Q: The target is Arabidopsis thaliana MLP-like protein 328 (MLP328): MATSGTYVTEVPLKGSAEKHYKRWRSENHLFPDAIGHHIQGVTIHDGEWDSHGAIKIWNYTCDGKPEVFKERREIDDENMAVTFRGLEGHVMEQLKVYDVIFQFIQKSPDDIICKITMIWEKQNDDMPEPSNYMKFVKSLAADMDDHVLKA

The starting nanobody, numbered sequentially along its chain, is: AVQLQASGGGFVQPGGSLRLSCAASGFTFSDYVMGWFRQAPGKEREFVSAISWSGDSTYYADSVKGRFTISRDNSKNTVYLQMNSLRAEDTATYYCAADEFYITWTPKEYDYWGQGTQVTVSS

Folding the sequences together gives this model.
């Protein structure tokens, strides 16, 4: 029985990897208007919207349940990747490690993928693996696609 | 009905090569991640390799990195495992597996499994 692990998936997106990356890197304040059935709010706890090391608080609905999540982000502009490192929230009652990496890769002029990597460790052996959270973040990336400028 | 048909196993000397194939039917192959796992007698099934639905991301167990190559052909609904520089420790039944959502190293997370193909590495 695994107490820690890694999940990896890909989400096909359209348009520009740089614009999708900018949305996840710097423009989280646009998430409630774009995908409000998933994300009801994002606020800055520390730093700026576009700062490496910023701490943000997310209010979201996963499996019909409203939750809160506090993360510190790491920005990797060279690879167009942003990492959300879990600090506090409902998910952290289940997991002592919860890091989610979103990387945007341009495949052709109009086709990109978002590679999502989730690194996790359970609080204890009785906790479930975070498969529902992986499906949730996959759906966030997929649903955001229509709300990023594609031209 | 979903079917995963693994083939290509056999007997090979140490240092030799084999290519495994896994033909899939009953689901939209291009929407699924694919994995290879193996099980030696008396041991638990272990991760060998996995590939994303597009083929752009590949992953390997440390014990096979540099020797094994996973690939897929979505037009033929088939995933492959090229196994080079085979060692006695690679002797096992090799299983292909499929999942709709994500790659993981944990066998129980994969929804569909093939029947396996035997690889035996012996001098």
């Amino acid at each position: 029985m695994a107490t820690s692990g890694t999940y990896v998936t890909e989400v096909p997106l359209k348009g520009s990897a740089e614009k999708h990356y900018k949305r996840w890197r710097s423009e989280n304040h646009l998430f409630p208007d774009a995908i409000g059935h998933h994300i009801q709010g994002v606020t800055i706890h520390d730093g700026e919207w576009d700062s490496h090391g910023a701490i943000k608080i997310w209010n979201y609905t996963c499996d019909g349940k409203p939750e809160v999540f506090k993360e510190r982000r790491e920005i990797d502009d060279e690879n167009m990747a942003v990492t959300f490192r879990g600090l506090e929230g409902h998910v952290m009652e289940q997991l002592k490690v919860y890091d989610v990496i979103f990387q945007f890769i341009q495949k052709s002029p109009d086709d990109i993928i978002c590679k999502i990597t989730m690194i996790w460790e359970k609080q204890n052996d009785d906790m479930p693996e975070p498969s529902n959270y992986m499906k949730f973040v996959k759906s966030l990336a997929a649903d955001m696609d229509d709300h990023v400028l594609k031209a | 009905a979903v079917q995963l048909q693994a083939s290509g196993g056999g007997f090979v000397q140490p240092g030799g090569s084999l290519r495994l194939s896994c033909a899939a039917s009953g689901f939209t192959f291009s929407d699924y991640v694919m994995g290879w796992f193996r099980q030696a007698p008396g041991k638990e099934r272990e991760f060998v390799s996995a590939i994303s639905w597009s083929g752009d991301s590949t992953y390997y167990a440390d014990s096979v990195k540099g020797r094994f190559t996973i690939s897929r052909d979505n037009s033929k609904n088939t995933v492959y495992l090229q196994m080079n520089s085979l060692r006695a420790e690679d002797t096992a039944t090799y299983y292909c597996a499929a999942d709709e959502f994500y790659i993981t190293w944990t066998p129980k997370e994969y929804d569909y499994w093939g029947q396996g193909t035997q690889v035996t590495v012996s001098s």

A: Every structure and effect on binding described here comes from computation, not experiment.

Q: What happens with D56E+Y102T+I103M+T106H, in CDR2 and CDR3?

A: The starting design has no reliable placement on the target, so its contacts are unknown. Predicted affinity stays equally poor. The variant also lacks a convincing pose, and the start remains the working design.

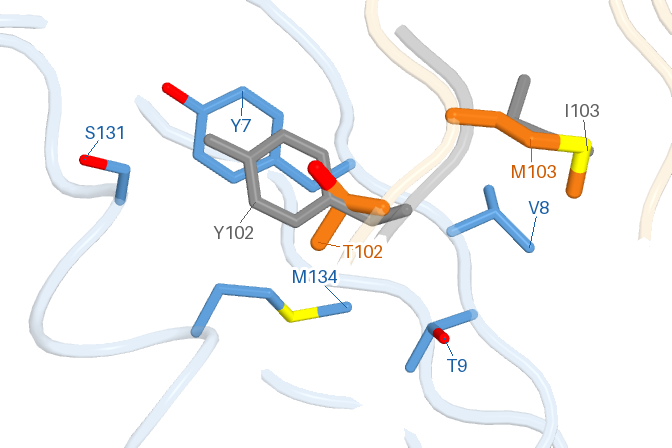
Y102T+I103M near target Tyr7, Val8 and Met134, with old side chains gray, new ones orange and target residues blue. Only one of the repeated predictions is pictured each time, with dashes for its possible hydrogen bonds; some don't hold up in repeat predictions, and the text doesn't count them.

Q: And V33A+Y102I+I103T+T104Y+W105S?

A: These CDR1 and CDR3 residues likewise have no known contacts. Predicted affinity increases, and all five substitutions are kept. Binder Ile102 forms a backbone hydrogen bond with target Val8, Thr103 rests against target Tyr7, Tyr104 meets target Thr6, and Ser105 bonds to the target backbone at Ser4 and Thr6. CDR3 appears to pair with a target strand, though no single substitution can take credit.

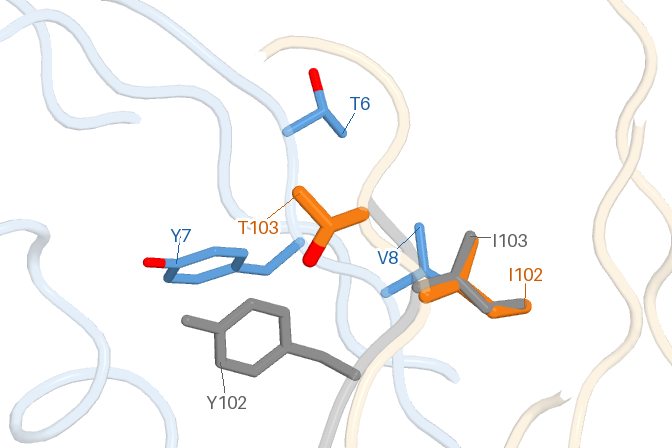
Y102I+I103T beside target Thr6, Tyr7 and Val8, with the old binder overlaid on the new pose.

Q: What about F101L alone?

A: Binder Phe101 sits against target Thr9 on the strand and Ser131, Met134 and Lys135 on a helix. Leucine is predicted to destabilize the complex greatly and is dropped. No reliable pose remains, suggesting that a smaller, nonaromatic side chain bridges strand and helix poorly.

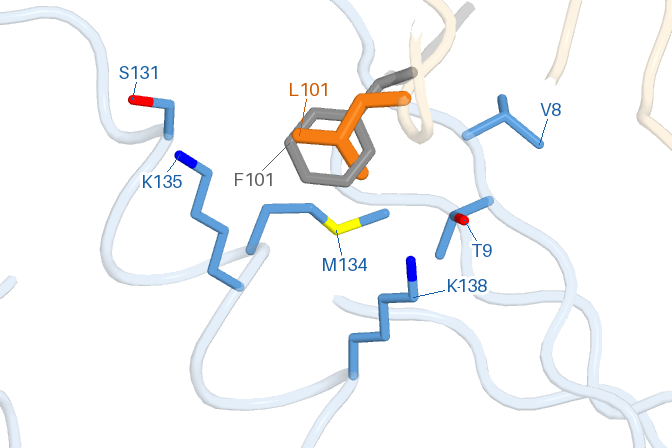
F101L near target Thr9, Ser131, Met134 and Lys135.

Q: How does D31E+F101Y fare?

A: Binder Asp31, in CDR1, has no lasting contact, while Phe101 spans strand and helix. Predicted affinity is about the same, so neither is kept. Tyr101 touches target Tyr7, Thr9 and Met134, so a similar ring seems tolerable here.

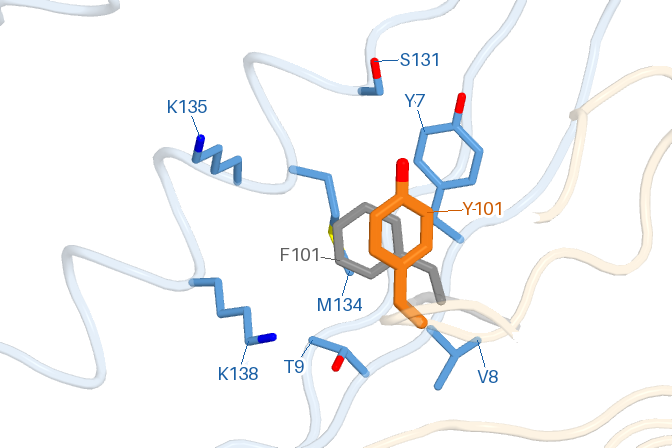
F101Y among target Tyr7, Thr9 and Met134.

Q: What does Y104F do?

A: Binder Tyr104 lies against target Thr6. Removing its hydroxyl is expected to enhance affinity, and Phe104 joins the working design. It keeps that contact and adds a backbone hydrogen bond with Thr6, which may reflect better strand pairing.

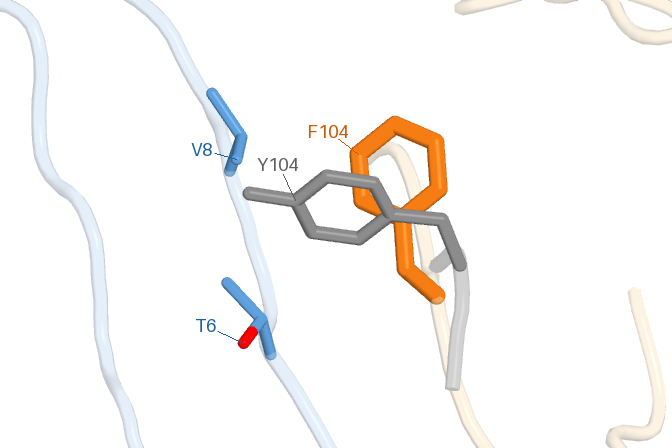
Y104F beside target Thr6 and Val8.

Q: And F101V+S105L?

A: Binder Phe101 now contacts target Tyr7 as well as Thr9 and the helix, and Ser105 touches target Gly5. Predicted affinity decreases sharply, and both are discarded. Leu105 still meets Gly5, but Val101 loses target Ser131 and Lys135, and binder Ser54 loses a hydrogen bond to target Glu10. Valine is plausibly too short, although its effect is not isolated.

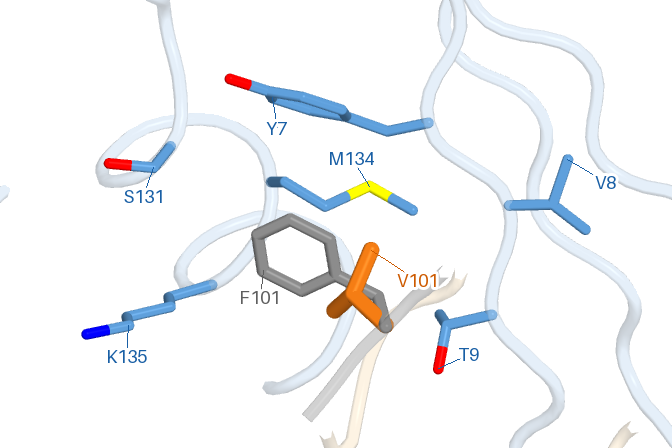
F101V near target Tyr7, Thr9, Ser131 and Lys135.

Q: What comes of F101W+F104Y+S105N?

A: Binder Phe101 and Ser105 start with those same contacts, and Phe104 pairs with target Thr6. This step is predicted to improve binding slightly and is carried forward. Trp101 keeps phenylalanine's partners and also reaches target Lys138, Tyr104 retains the backbone bond, and Asn105 only grazes the strand. The larger ring may cover more of the helix, but the three substitutions share the result.

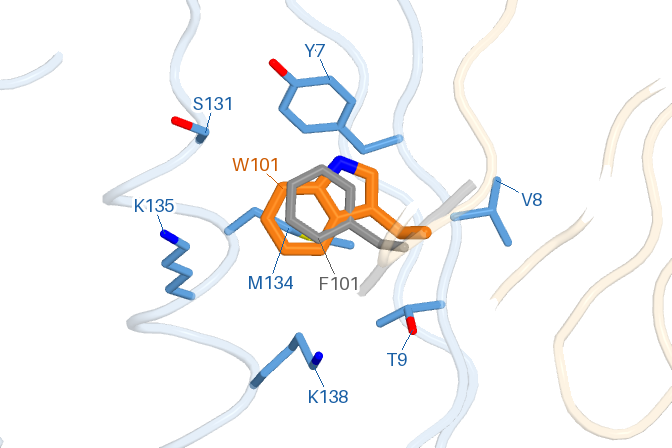
F101W among target Tyr7, Thr9, Met134 and Lys138.

Q: What about N105S+T106I?

A: Binder Asn105 brushes target Ser4 through Thr6, while Thr106 bonds to the backbone of target Ser4 and touches Gly5. Predicted affinity is lower, so the working design stands. Both new residues make only glancing contact. Isoleucine has no hydroxyl, and the lost hydrogen bond may contribute.

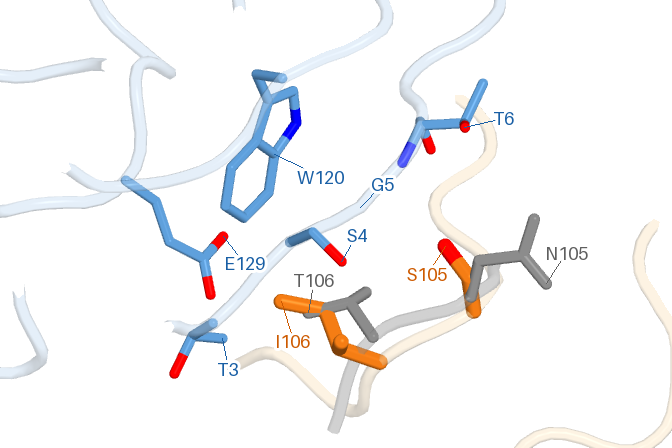
N105S+T106I near target Ser4, Gly5 and Trp120.

Q: And W101Y+Y104W+N105S?

A: Binder Trp101 bridges strand and helix, Tyr104 pairs with target Thr6, and Asn105 skims the strand. The combination is predicted to impair binding severely and is set aside. It has no dependable pose, so contacts cannot show which substitution is responsible.

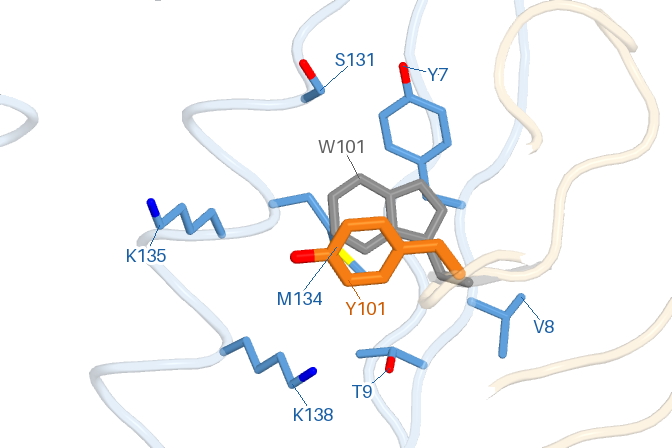
W101Y near target Tyr7, Thr9, Met134 and Lys138.

Q: How does S57T+W101Y+N105S compare with the working design?

A: Binder Ser57, in CDR2, hydrogen-bonds to target Glu10, with Trp101 and Asn105 placed as before. Predicted affinity is probably lower, and nothing is kept. Thr57 holds Glu10, but Tyr101 has only a backbone bond to target Thr9 and contact with Lys138. Ser105 takes over the pairing with target Thr6, while binder Thr103 loses target Tyr7, suggesting that the loop shifts.

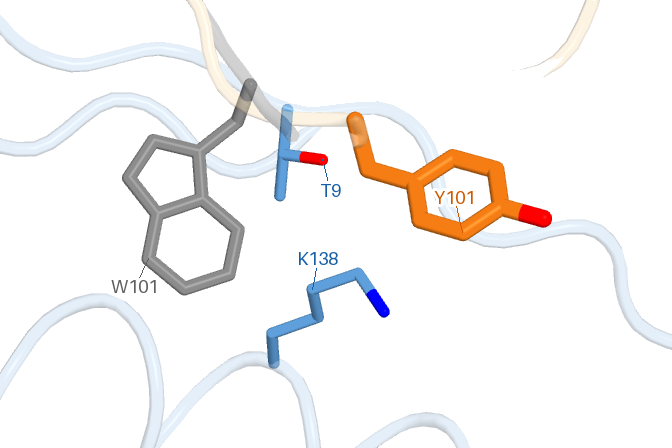
W101Y beside target Thr9 and Lys138, with the old binder overlaid on the new pose.

Q: What happens with N105S+E109Q?

A: Binder Asn105 touches the strand lightly, and Glu109 has no steady partner. The pair is expected to reduce affinity and is dropped. Both new residues merely brush the target, while binder Trp101 loses target Thr9 and Thr106 loses target Ser4 and Gly5. The cost may therefore be indirect, through the loop's position.

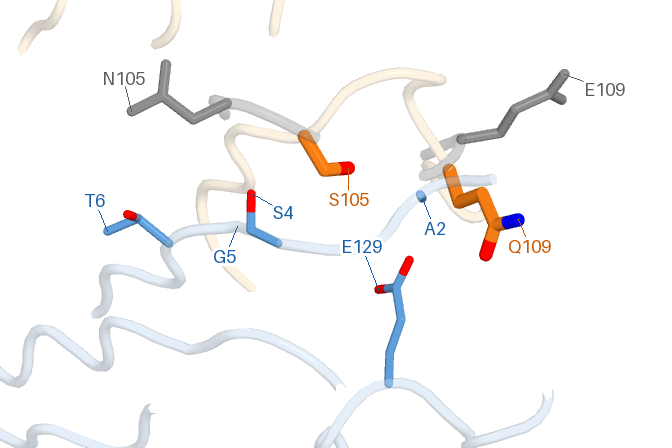
N105S+E109Q near target Ser4, Gly5 and Glu129.

Q: And S57T+Y104L+N105G?

A: Binder Ser57 bonds to target Glu10, Tyr104 lies along target Thr6, and Asn105 makes little contact. This step is predicted to stabilize the complex and gives the new working design. Thr57 and Leu104 preserve their hydrogen bonds, and binder Thr106 now pairs backbone to backbone with target Ser4, although some other contacts lapse. Glycine's flexibility might let the pairing extend, but it is not tested alone.

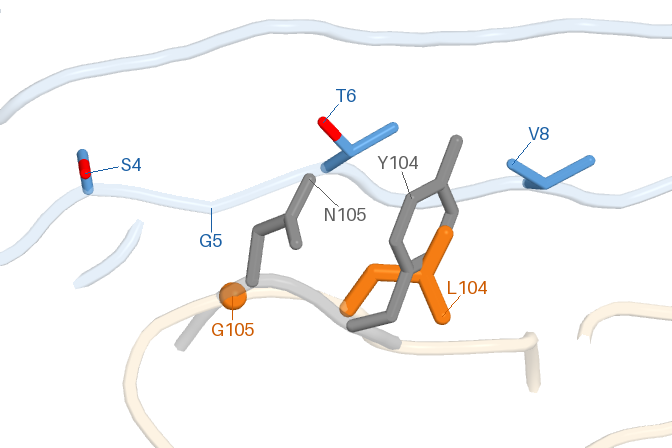
Y104L+N105G along target Ser4, Gly5 and Thr6.

Q: What does T57S+L104F+G105S do?

A: Binder Thr57 bonds to target Glu10, Leu104 pairs with target Thr6, and Gly105 grazes target Ser4 and Gly5. Predicted affinity decreases slightly, so these are not adopted. Ser57 keeps Glu10 and Phe104 adds packing against Thr6, but binder Thr106 loses its pairing with Ser4. That fits a modest benefit from glycine, without proving one.

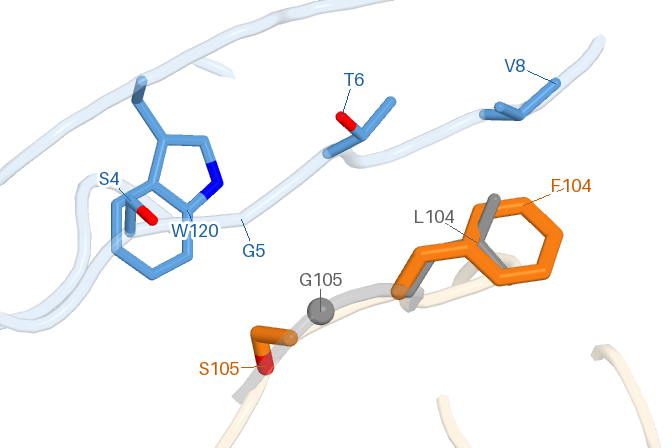
L104F+G105S along target Ser4, Gly5 and Thr6.

Q: How about D31E+T103R+K108D?

A: Binder Asp31 has no stable contact, Thr103 rests on target Tyr7, and Lys108 touches target Glu129. Predicted affinity is higher, and all three stay. Arg103 both packs against and hydrogen-bonds to Tyr7, and forms a salt bridge with Glu129, in a target loop. Glu31 and Asp108 have no steady partners, so arginine's reach and charge are the likeliest explanation, though not an isolated one.

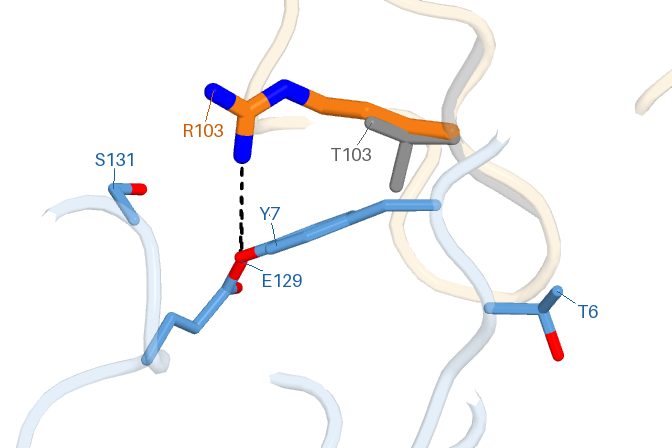
T103R near target Tyr7, Glu129 and Ser131.

Q: And T106S+E109Q?

A: Binder Thr106 now touches target Ala2, Trp120 and Glu129, and binder Glu109 sits near that same negative charge. Predicted affinity hardly changes, and neither is retained. Ser106 keeps Trp120 and hydrogen-bonds to Glu129, while Gln109 removes the like-charge pairing. These contacts do not explain the lack of gain.

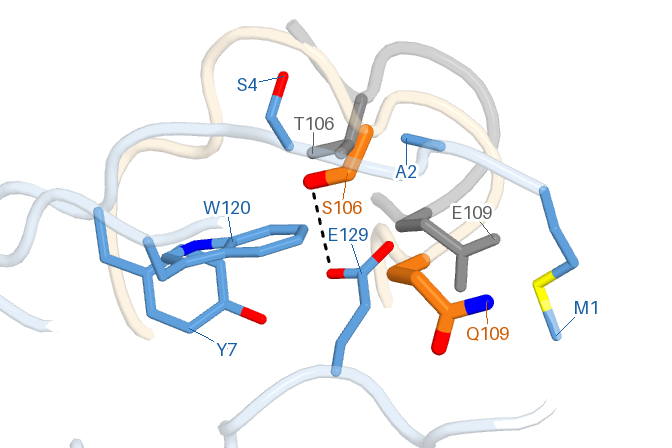
T106S+E109Q near target Ala2, Trp120 and Glu129.

Q: What does G35A do?

A: Binder Gly35, in CDR1, makes no lasting target contact. Predicted binding is essentially unchanged, and glycine stays. Alanine makes none either, which probably explains why.

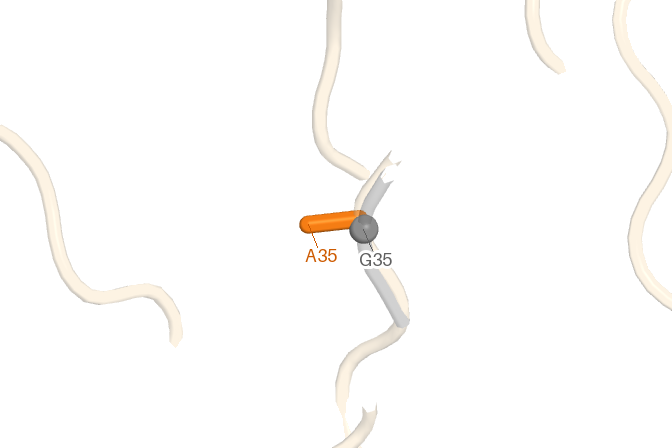
G35A, with no target residue close enough to draw.

Q: And S30D+T106S?

A: Binder Ser30, in CDR1, has no steady partner, while Thr106 meets target Ala2, Trp120 and Glu129. The pair is expected to enhance affinity slightly and is kept. Ser106 again touches Trp120 and bonds to Glu129, and Asp30 gains no partner. That bond may help, but T106S brings no predicted gain alongside E109Q, so the cause is uncertain.

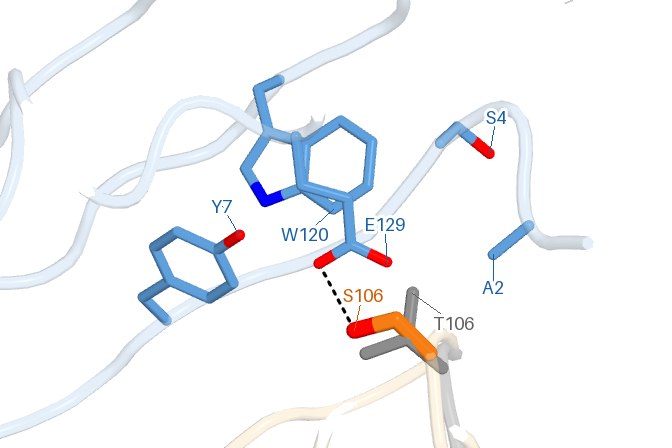
T106S near target Ala2, Trp120 and Glu129.

Q: Which design is best overall?

A: The one carrying S30D+D31E+V33A+S57T+F101W+Y102I+I103R+T104L+W105G+T106S+K108D. It has a confidently modelled interface and far higher predicted affinity than the start: AVQLQASGGGFVQPGGSLRLSCAASGFTFDEYAMGWFRQAPGKEREFVSAISWSGDTTYYADSVKGRFTISRDNSKNTVYLQMNSLRAEDTATYYCAADEWIRLGSPDEYDYWGQGTQVTVSS

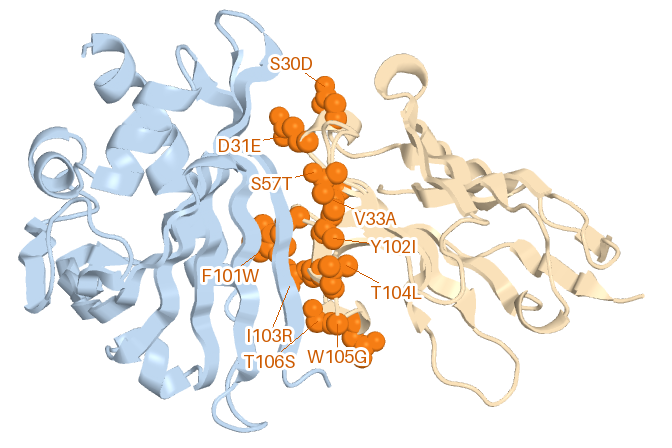
The final complex, with the target pale blue, the binder pale orange and side chains that differ from the start as orange spheres.

Q: What does this target want from a binder?

A: The predictions favor a CDR3 that lies along the target strand, with binder Ile102 and Leu104 making backbone bonds to target Val8 and Thr6. They favor a large aromatic, tryptophan or phenylalanine, at binder position 101, between strand and helix. The best design also has a long, positive Arg103 reaching target Tyr7 and Glu129, a flexible Gly105, and a small hydroxyl side chain at 106 beside target Trp120 and Glu129, though these all arrive in combinations. In CDR2, binder Ser52, Ser54 and Thr57 hydrogen-bond to target Glu10, Trp53 covers target Pro12 and Ile113, and Asp56 forms a salt bridge with target Lys107.

The predictions disfavor smaller aliphatic residues at binder position 101, and tyrosine there is at best neutral. Combinations containing Trp104, Leu105 or Ile106 also lower predicted affinity, although none of those residues is tested alone.